# Fitting a helical minibinder to a SiaC family protein

A site that mixes exposed hydrophobic side chains, charges of both signs and open loop backbone poses a difficult chemical problem: a binder must cover the greasy parts while compensating polar groups for the water they lose. The target here, a SiaC family regulatory phosphoprotein domain-containing protein from Bacteroidota, presented such a site across its loops and helices.

The target sequence, possibly one domain of the protein: MRHLQISGTQYSPNVDFDPEARVLSLSGISRPENTIEFYEPVLAWLEEFLDSEKQRPAGGKPVQLDINMDYINSISVKYIMGIILKCQQELKSHNGLSVNWYYVEGDEEGRAWGEDMEAIAGIDFNLIEKTA

The starting minibinder, 81 residues long: NNYYKLFYDDDDDGLAGLTPEEKIEFLEFLIGELSDLHEFAINDLYANEEPDDDYQIKLMREMVEKRGKRILKKIKRVLAQ

A model of the two together, with the target as the first chain:
């Protein structure tokens, strides 16, 4: 399965989904001009990856999902939340999901977003403070 | 312009430094955010008959409401300058 890499811009996030390392990373800014067009190939890739993951032997490490965003616009919240929920739903009966949610030191809203997503997903995240 | 930093800033000092033209641009950014949030709510959270007991949807609605309140509060602060 091919490593998915999309370079971030001032409008769209950096996507680094490594199927061998089993680390899926989103970072930067998400306010794409066409949000559906940007996320459609990401979601298609994710579906294929999750199908492969469900066939892995039990007892392995969970898939790691890193959410390291500086800004998420209102529409992108839907897609990022959708990625988290899809991973959790499909992996919970398999090797599982570990979510790292990054927020800037002192950014109470960024932390609160992580707490809201954590509650919606029904699992504990690793809420990680980063320097600006 | 990196208006997202002003959006997260709870201190009005950053708003006081904006020119009138920059305030209009920031208002347009905030209105755009509110419009997008409304679309998300209408299309995904309230569009279908949903069980009253869908806990996940309830939490999503609460998250959207919190963001909406924050956007409205920031709009009011800009207009008060």
């Amino acid at each position: 399965m091919r490593h998915l890499q999309i370079s971030g811009t001032q409008y769209s996030p950096n996507v680094d989904f490594d199927p061998e390392a089993r680390v899926l990373s989103l970072s930067g800014i998400s306010r794409p001009e066409n949000t559906i067009e940007f996320y459609e190939p990401v979601l298609a890739w994710l579906e294929e990856f999750l199908d492969s993951e469900k066939q892995r032997p039990a007892g392995g490490k969970p898939v790691q999902l890193d959410i390291n965003m500086d800004y998420i616009n209102s529409i992108s919240v839907k897609y990022i939340m959708g990625i988290i929920l899809k991973c959790q739903q499909e992996l919970k009966s398999h090797n599982g999901l570990s979510v790292n949610w990054y927020y800037v030191e002192g950014d109470e809203e960024g932390r609160a977003w992580g707490e809201d997503m954590e509650a919606i997903a029904g699992i504990d995240f690793n809420l990680i403070e980063k320097t600006a | 312009n990196n208006y997202y930093k002003l959006f997260y800033d709870d201190d009005d000092d950053g708003l006081a430094g904006l020119t009138p033209e920059e305030k209009i641009e920031f208002l347009e950014f905030l209105i755009g955010e509110l419009s997008d949030l409304h679309e998300f709510a209408i299309n995904d959270l309230y569009a279908n008959e949903e069980p009253d007991d869908d806990y996940q949807i309830k939490l999503m609605r609460e998250m959207v409401e919190k963001r909406g309140k924050r956007i409205l509060k920031k709009i009011k602060r800009v207009l008060a300058q």

All structures and changes in binding were computed, not measured. Each step edited the binder, starting from the best design so far, and was judged against that design.

## The target's helical face and neighbouring loops

The first step changed Met63 to Arg in binder helix 4, where the methionine lay against target Val77, Met81, Trp113, Asp116 and Ile120. Predicted binding was reduced. Arginine formed a salt bridge with target Asp116 and touched Ala112 and Trp113, but left Val77, Met81 and Ile120. The new charge pair probably could not repay the lost hydrophobic contact.

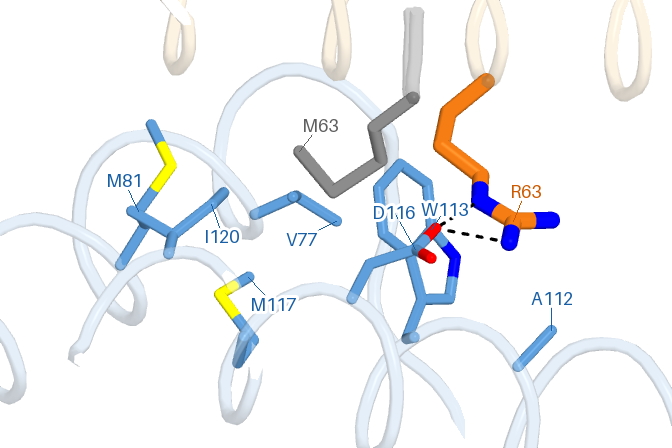
Binder Met63 to Arg, with the old side chain gray, the new one orange and target residues, including Val77, Trp113 and Asp116, blue. Each close-up shows one of several predicted models, with close polar atoms joined by dashes; the description keeps to bonds found in a majority of the models.

Step 2 combined Tyr4 to Glu with Arg70 to Lys. The tyrosine touched target Ile29 and Tyr71, and the arginine paired with target Glu109. The design ranked about the same and was set aside. Glutamate exchanged the Ile29 contact for a salt bridge to target Arg31, perhaps an even trade, while lysine preserved the bridge to Glu109.

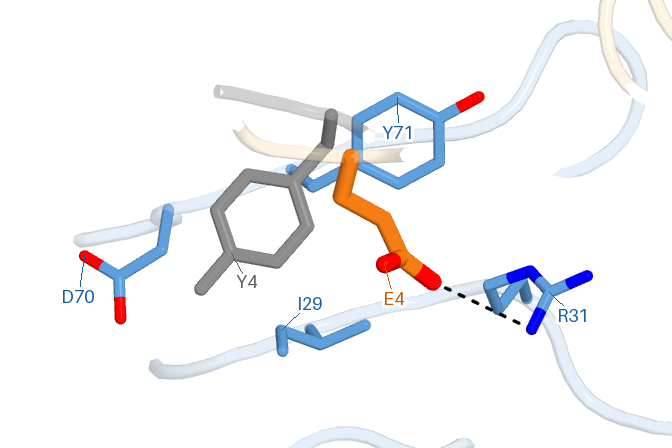
Binder Tyr4 to Glu beside target Ile29, Arg31 and Tyr71.

In step 3, Lys66 to Leu replaced a salt-bridge partner of target Asp116. The edit was predicted to weaken binding. The variant could not be placed reliably on the target, so loss of the charge pair was only a possible cause.

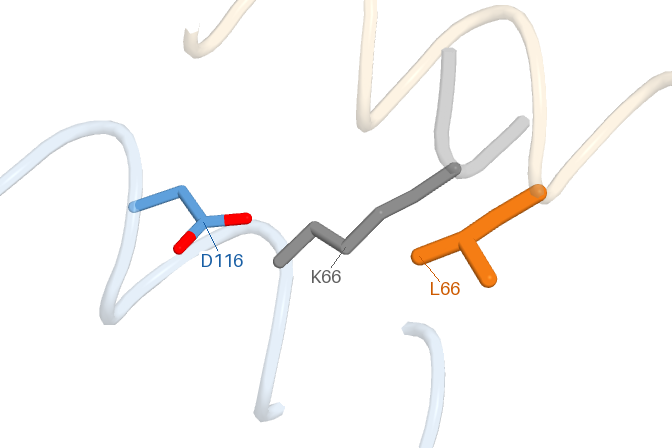
Binder Lys66 to Leu near target Asp116.

## Around the target's Tyr71 loop

Step 4 paired Leu37 to Met with Arg67 to Asn. The leucine touched target Ser74; the arginine hydrogen-bonded to that serine and the target's Ile72 backbone, and rested against Trp113. The modelled interface deteriorated. Both new residues still reached Ser74, but the bond to Ile72 disappeared. Asparagine may have been too short, although neither edit was tested alone.

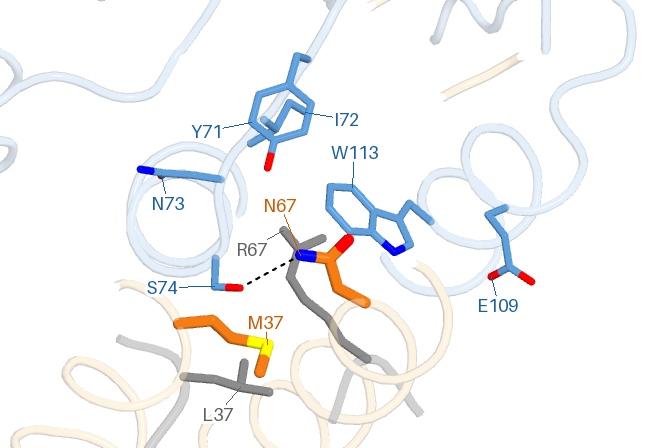
Binder Leu37 to Met and Arg67 to Asn near target Ile72, Ser74 and Trp113.

Step 5 shortened Glu33 to Asp. The glutamate hydrogen-bonded to target Tyr71 and Ser74 and touched Asn73. Predicted binding was essentially unchanged, and the starting design stayed in place. Aspartate held Asn73 and Ser74 but lost the bond to Tyr71, suggesting that this bond mattered little here.

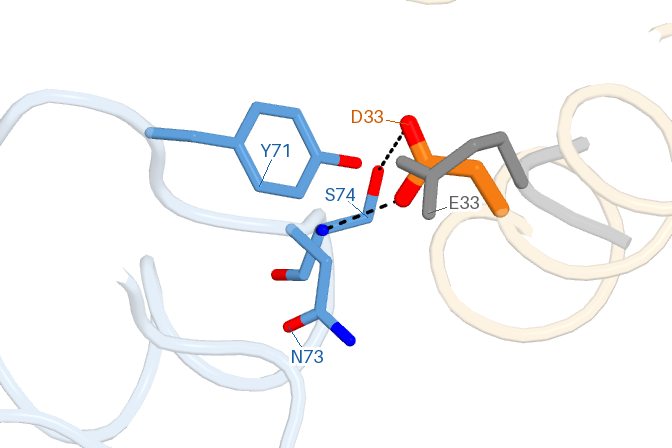
Binder Glu33 to Asp beside target Tyr71, Asn73 and Ser74.

Step 6 changed Tyr8 to Met in binder helix 1, where the ring touched target Tyr71 and Glu109. This was predicted to improve binding and was carried forward. Methionine kept only the Tyr71 contact, and binder Phe7 now met that ring as binder Phe29 left it. A slimmer, flexible side chain may have let helix 1 settle more comfortably.

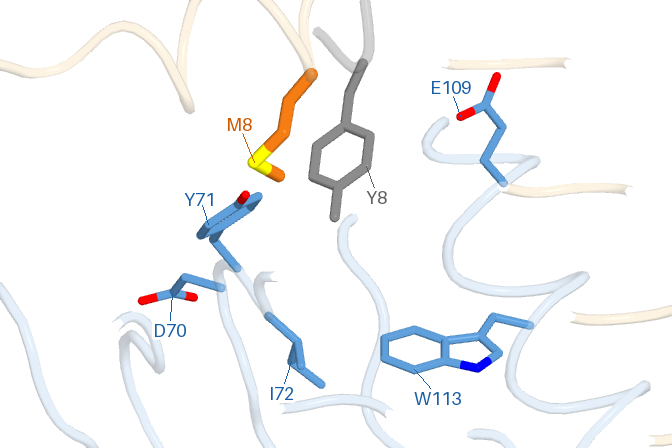
Binder Tyr8 to Met near target Tyr71 and Glu109.

Step 7 changed Arg67 to Tyr, replacing a side chain hydrogen-bonded to target Ser74 and the Ile72 backbone. The ranking hardly moved, so arginine stayed. Tyrosine retained the Ile72 bond and lay against target Asn73, Ser74 and Trp113. Together with the asparagine variant, this hinted that reaching the backbone mattered more than charge.

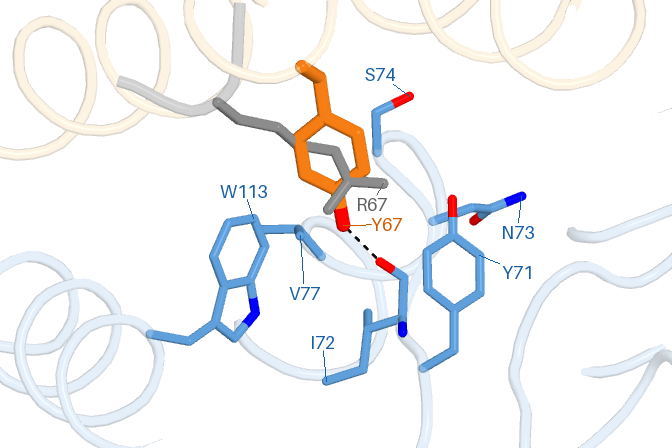
Binder Arg67 to Tyr among target Ile72, Asn73, Ser74 and Trp113.

In step 8, Gly32 to Asp added a side chain at a helix 3 position with no lasting target contact. The modelled interface improved, and the edit joined Met8 in the best design so far. The binder shifted, and its Asp32 and Glu33 both formed salt bridges with target Arg31. Charge complementarity was the likely benefit, though replacing a flexible glycine may also have steadied the helix.

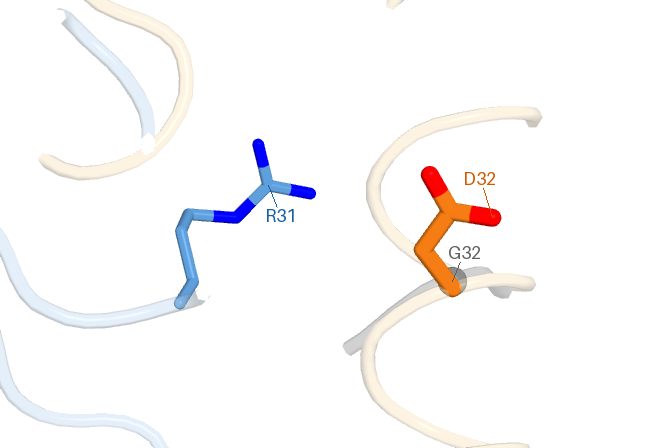
Binder Gly32 to Asp beside target Arg31, with the old binder laid onto the new pose.

Step 9 combined Phe7 to His with Lys66 to Ala. The phenylalanine touched target Tyr71, and the lysine by now paired with target Glu109. The pair ranked worse. Histidine only grazed Tyr71, alanine had no stable partner, and the binder moved, breaking its Asp32 bridge to target Arg31. Either edit could have been responsible.

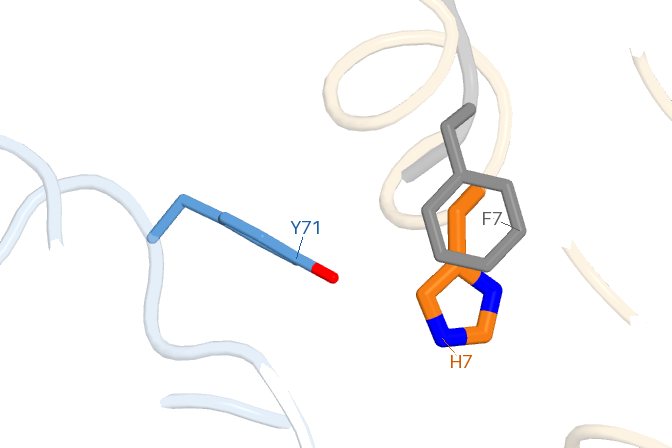
Binder Phe7 to His beside target Tyr71.

## Binder helix 4 against the target's helices

Step 10 changed Met63 to Asn, at a point when the methionine touched target Ser74, Val77 and Trp113. Predicted binding stayed about level, and methionine was retained. Asparagine kept the Trp113 contact and hydrogen-bonded to target Ser74 and Glu109. A compact polar residue could apparently offset lost hydrophobic contact, as the longer arginine had not in the earlier pose.

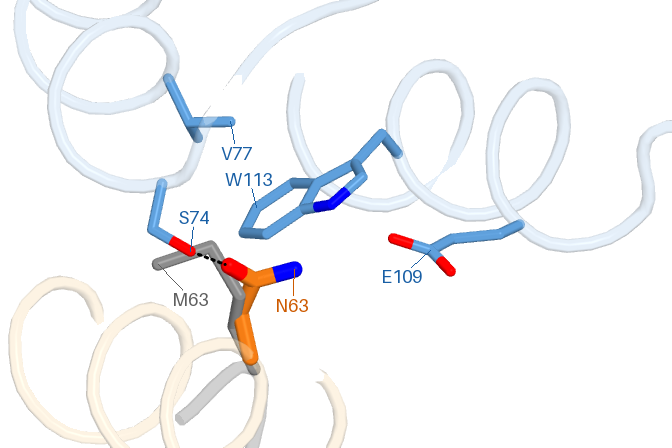
Binder Met63 to Asn among target Ser74, Val77, Glu109 and Trp113.

Step 11 joined Gln56 to Tyr with Arg70 to Ile. The glutamine touched target Met81 and Ile120, while the arginine bridged to target Glu109. Together the edits were predicted to strengthen binding, and both were carried forward. Tyrosine met the same hydrophobic residues, isoleucine made no persistent target contact, and binder Phe40 gained contact with target Lys78. The broad ring may have covered Met81 and Ile120 better, but its share could not be separated from the isoleucine's.

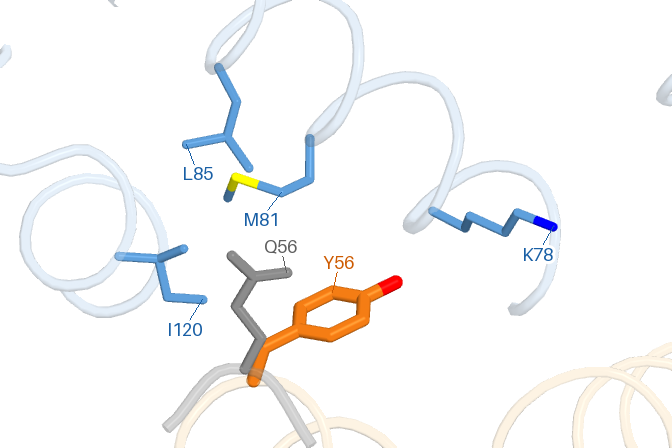
Binder Gln56 to Tyr near target Lys78, Met81 and Ile120.

In step 12, Leu59 to Ala trimmed a side chain resting against target Trp113 and Asp116. Predicted binding was reduced. Alanine touched target Ile120 instead, and was probably too small to fill the space the leucine left.

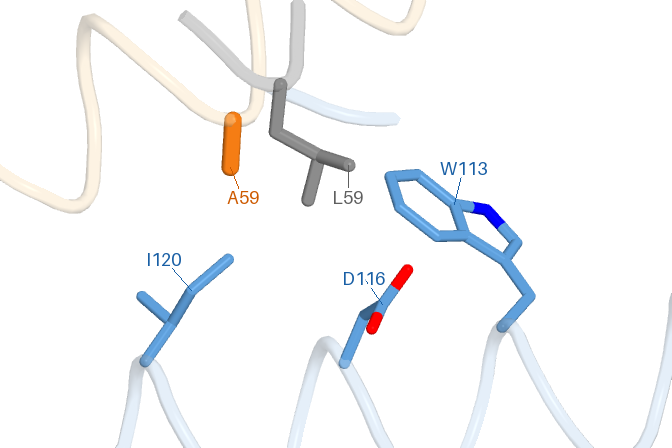
Binder Leu59 to Ala near target Trp113, Asp116 and Ile120.

Step 13 changed Leu59 to Ile, starting from the same contacts with target Trp113 and Asp116. This design ranked about the same, so leucine remained. Isoleucine touched target Asp116 and Ile120. Since both replacements lost Trp113, hydrophobic bulk seemed to matter more than that particular contact.

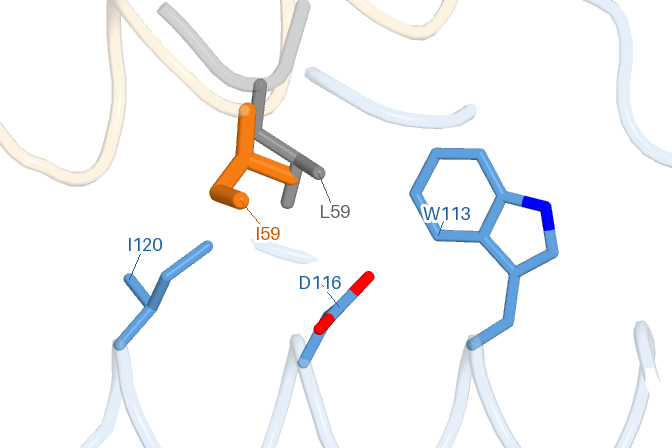
Binder Leu59 to Ile near target Trp113, Asp116 and Ile120.

## Target Arg31 and Tyr71

Step 14 changed Glu33 to Lys. The glutamate formed a salt bridge with target Arg31 and a hydrogen bond with Tyr71. The edit was predicted to impair binding severely. No dependable model of the complex emerged, but repulsion from Arg31 was a plausible cause, consistent with the earlier tolerance of aspartate, which kept the negative charge.

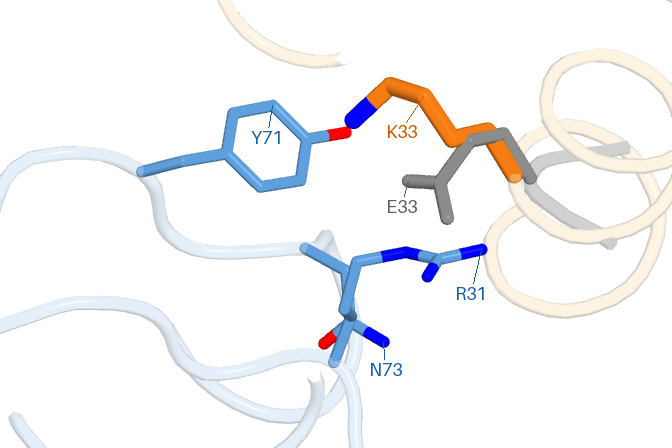
Binder Glu33 to Lys near target Arg31, Tyr71 and Asn73, with the variant laid onto the earlier design's pose.

In step 15, Met8 to Phe replaced a side chain touching target Tyr71. The modelled interface deteriorated. The new ring still met Tyr71, but binder Phe7 no longer did. Phe7 had also lacked that contact beside the original Tyr8, so a ring at binder position 8 may have crowded its neighbour.

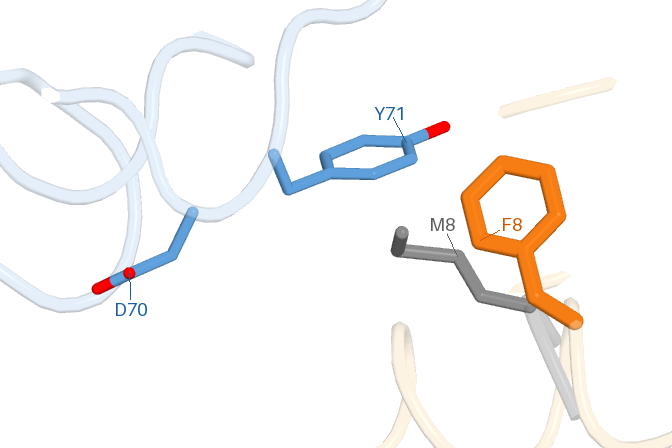
Binder Met8 to Phe beside target Asp70 and Tyr71.

Step 16 changed Phe29 to His, where the phenyl ring lay against target Arg31 and Tyr71. The variant ranked far worse. Its placement was too uncertain for contacts to explain the result, though a smaller, more polar ring may have covered those side chains poorly.

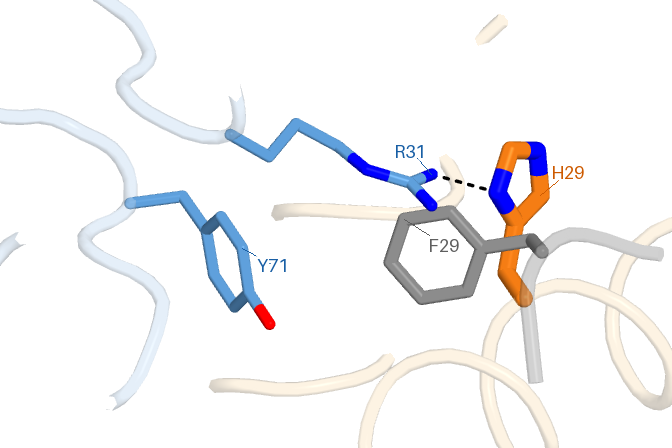
Binder Phe29 to His beside target Arg31 and Tyr71.

## The target helix at Ser74 and its surroundings

Step 17 changed Asp36 to Met. The aspartate nestled against target Asn73, Ser74 and Ile75, with hydrogen bonds to the Asn73 and Ser74 side chains and the Ser74 and Ile75 backbone. The edit was predicted to weaken binding. Methionine touched target Ile75 and the target's own Glu33 but made no hydrogen bonds. Backbone NH groups at the start of a helix lack partners within it, and the carboxylate had probably capped them.

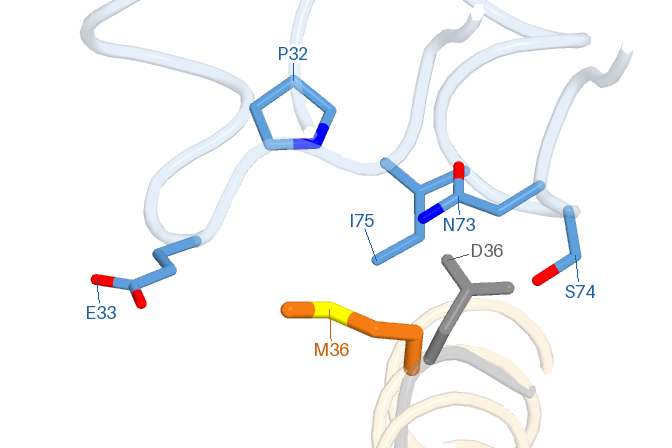
Binder Asp36 to Met among target Glu33, Asn73, Ser74 and Ile75.

In step 18, Asp36 to Gln altered the same network around target Asn73, Ser74 and Ile75. Predicted binding was again reduced. Glutamine kept the bonds to the target backbone but lost those to the side chains. Polarity alone seemed insufficient without aspartate's short reach or negative charge.

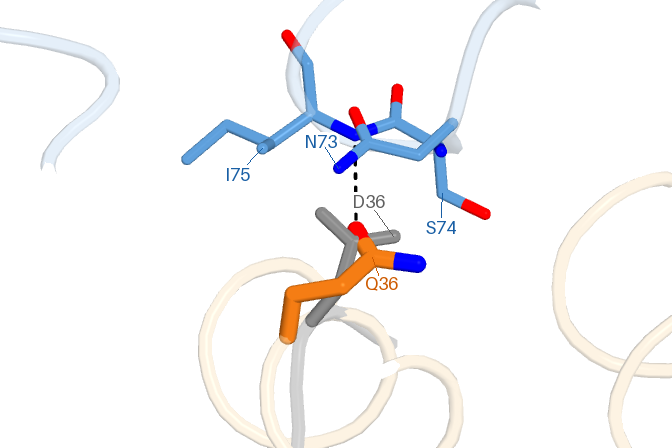
Binder Asp36 to Gln beside target Asn73, Ser74 and Ile75.

Step 19 combined Leu37 to Gln with Leu59 to Ala. Binder Leu37 only brushed target Ser74, while Leu59 rested against target Trp113 and Asp116. Predicted binding was greatly reduced. Glutamine remained at the fringe of Ser74, and alanine again touched target Ile120. Binder Asp36 lost contacts with Ser74, and binder Asp10 approached the like charge of target Glu109. Because the alanine edit alone had cost less, glutamine probably added to the damage, perhaps by disturbing the binder's own packing next to Asp36.

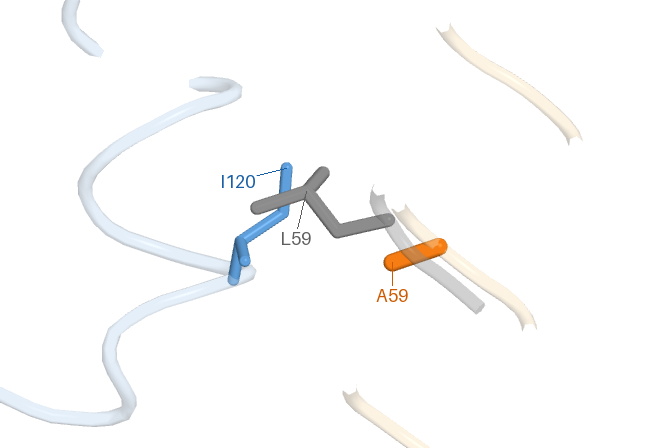
Binder Leu59 to Ala near target Ile120, with the old binder laid onto the new pose.

## The whole interface

The best design overall came from step 11 and carried Tyr8 to Met, Gly32 to Asp, Gln56 to Tyr and Arg70 to Ile. It ranked far better than the start, and its interface was predicted with confidence.

Its sequence: NNYYKLFMDDDDDGLAGLTPEEKIEFLEFLIDELSDLHEFAINDLYANEEPDDDYYIKLMREMVEKRGKIILKKIKRVLAQ

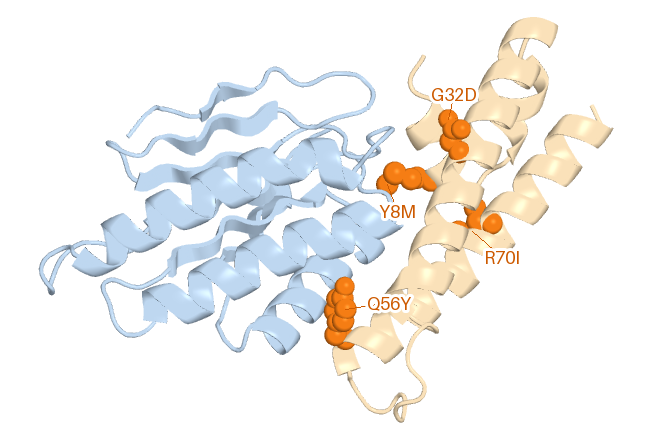
The final complex, with the target pale blue, the binder pale orange and side chains that differ from the start as orange spheres.

Around target Arg31 and Tyr71, the predictions favored acids at binder positions 32 and 33, phenylalanine at 29, and flexible methionine at 8 beside Phe7. Where the target helix began at Ser74, they favored aspartate at binder position 36, with leucine next door at 37. Along the target's helical face, they favored a bulky aliphatic residue at binder position 59, and tyrosine at 56 together with isoleucine at 70. Binder position 63 accepted methionine or asparagine, and 67 accepted arginine or tyrosine, both long enough to reach the target's Ile72 backbone.

The predictions weighed most heavily against lysine at binder position 33, histidine at 29, and glutamine at 37 combined with alanine at 59. They also disfavored a ring at 8, longer neutral residues at 36, alanine alone at 59, arginine at 63, and both variants that removed the positive charge at 66.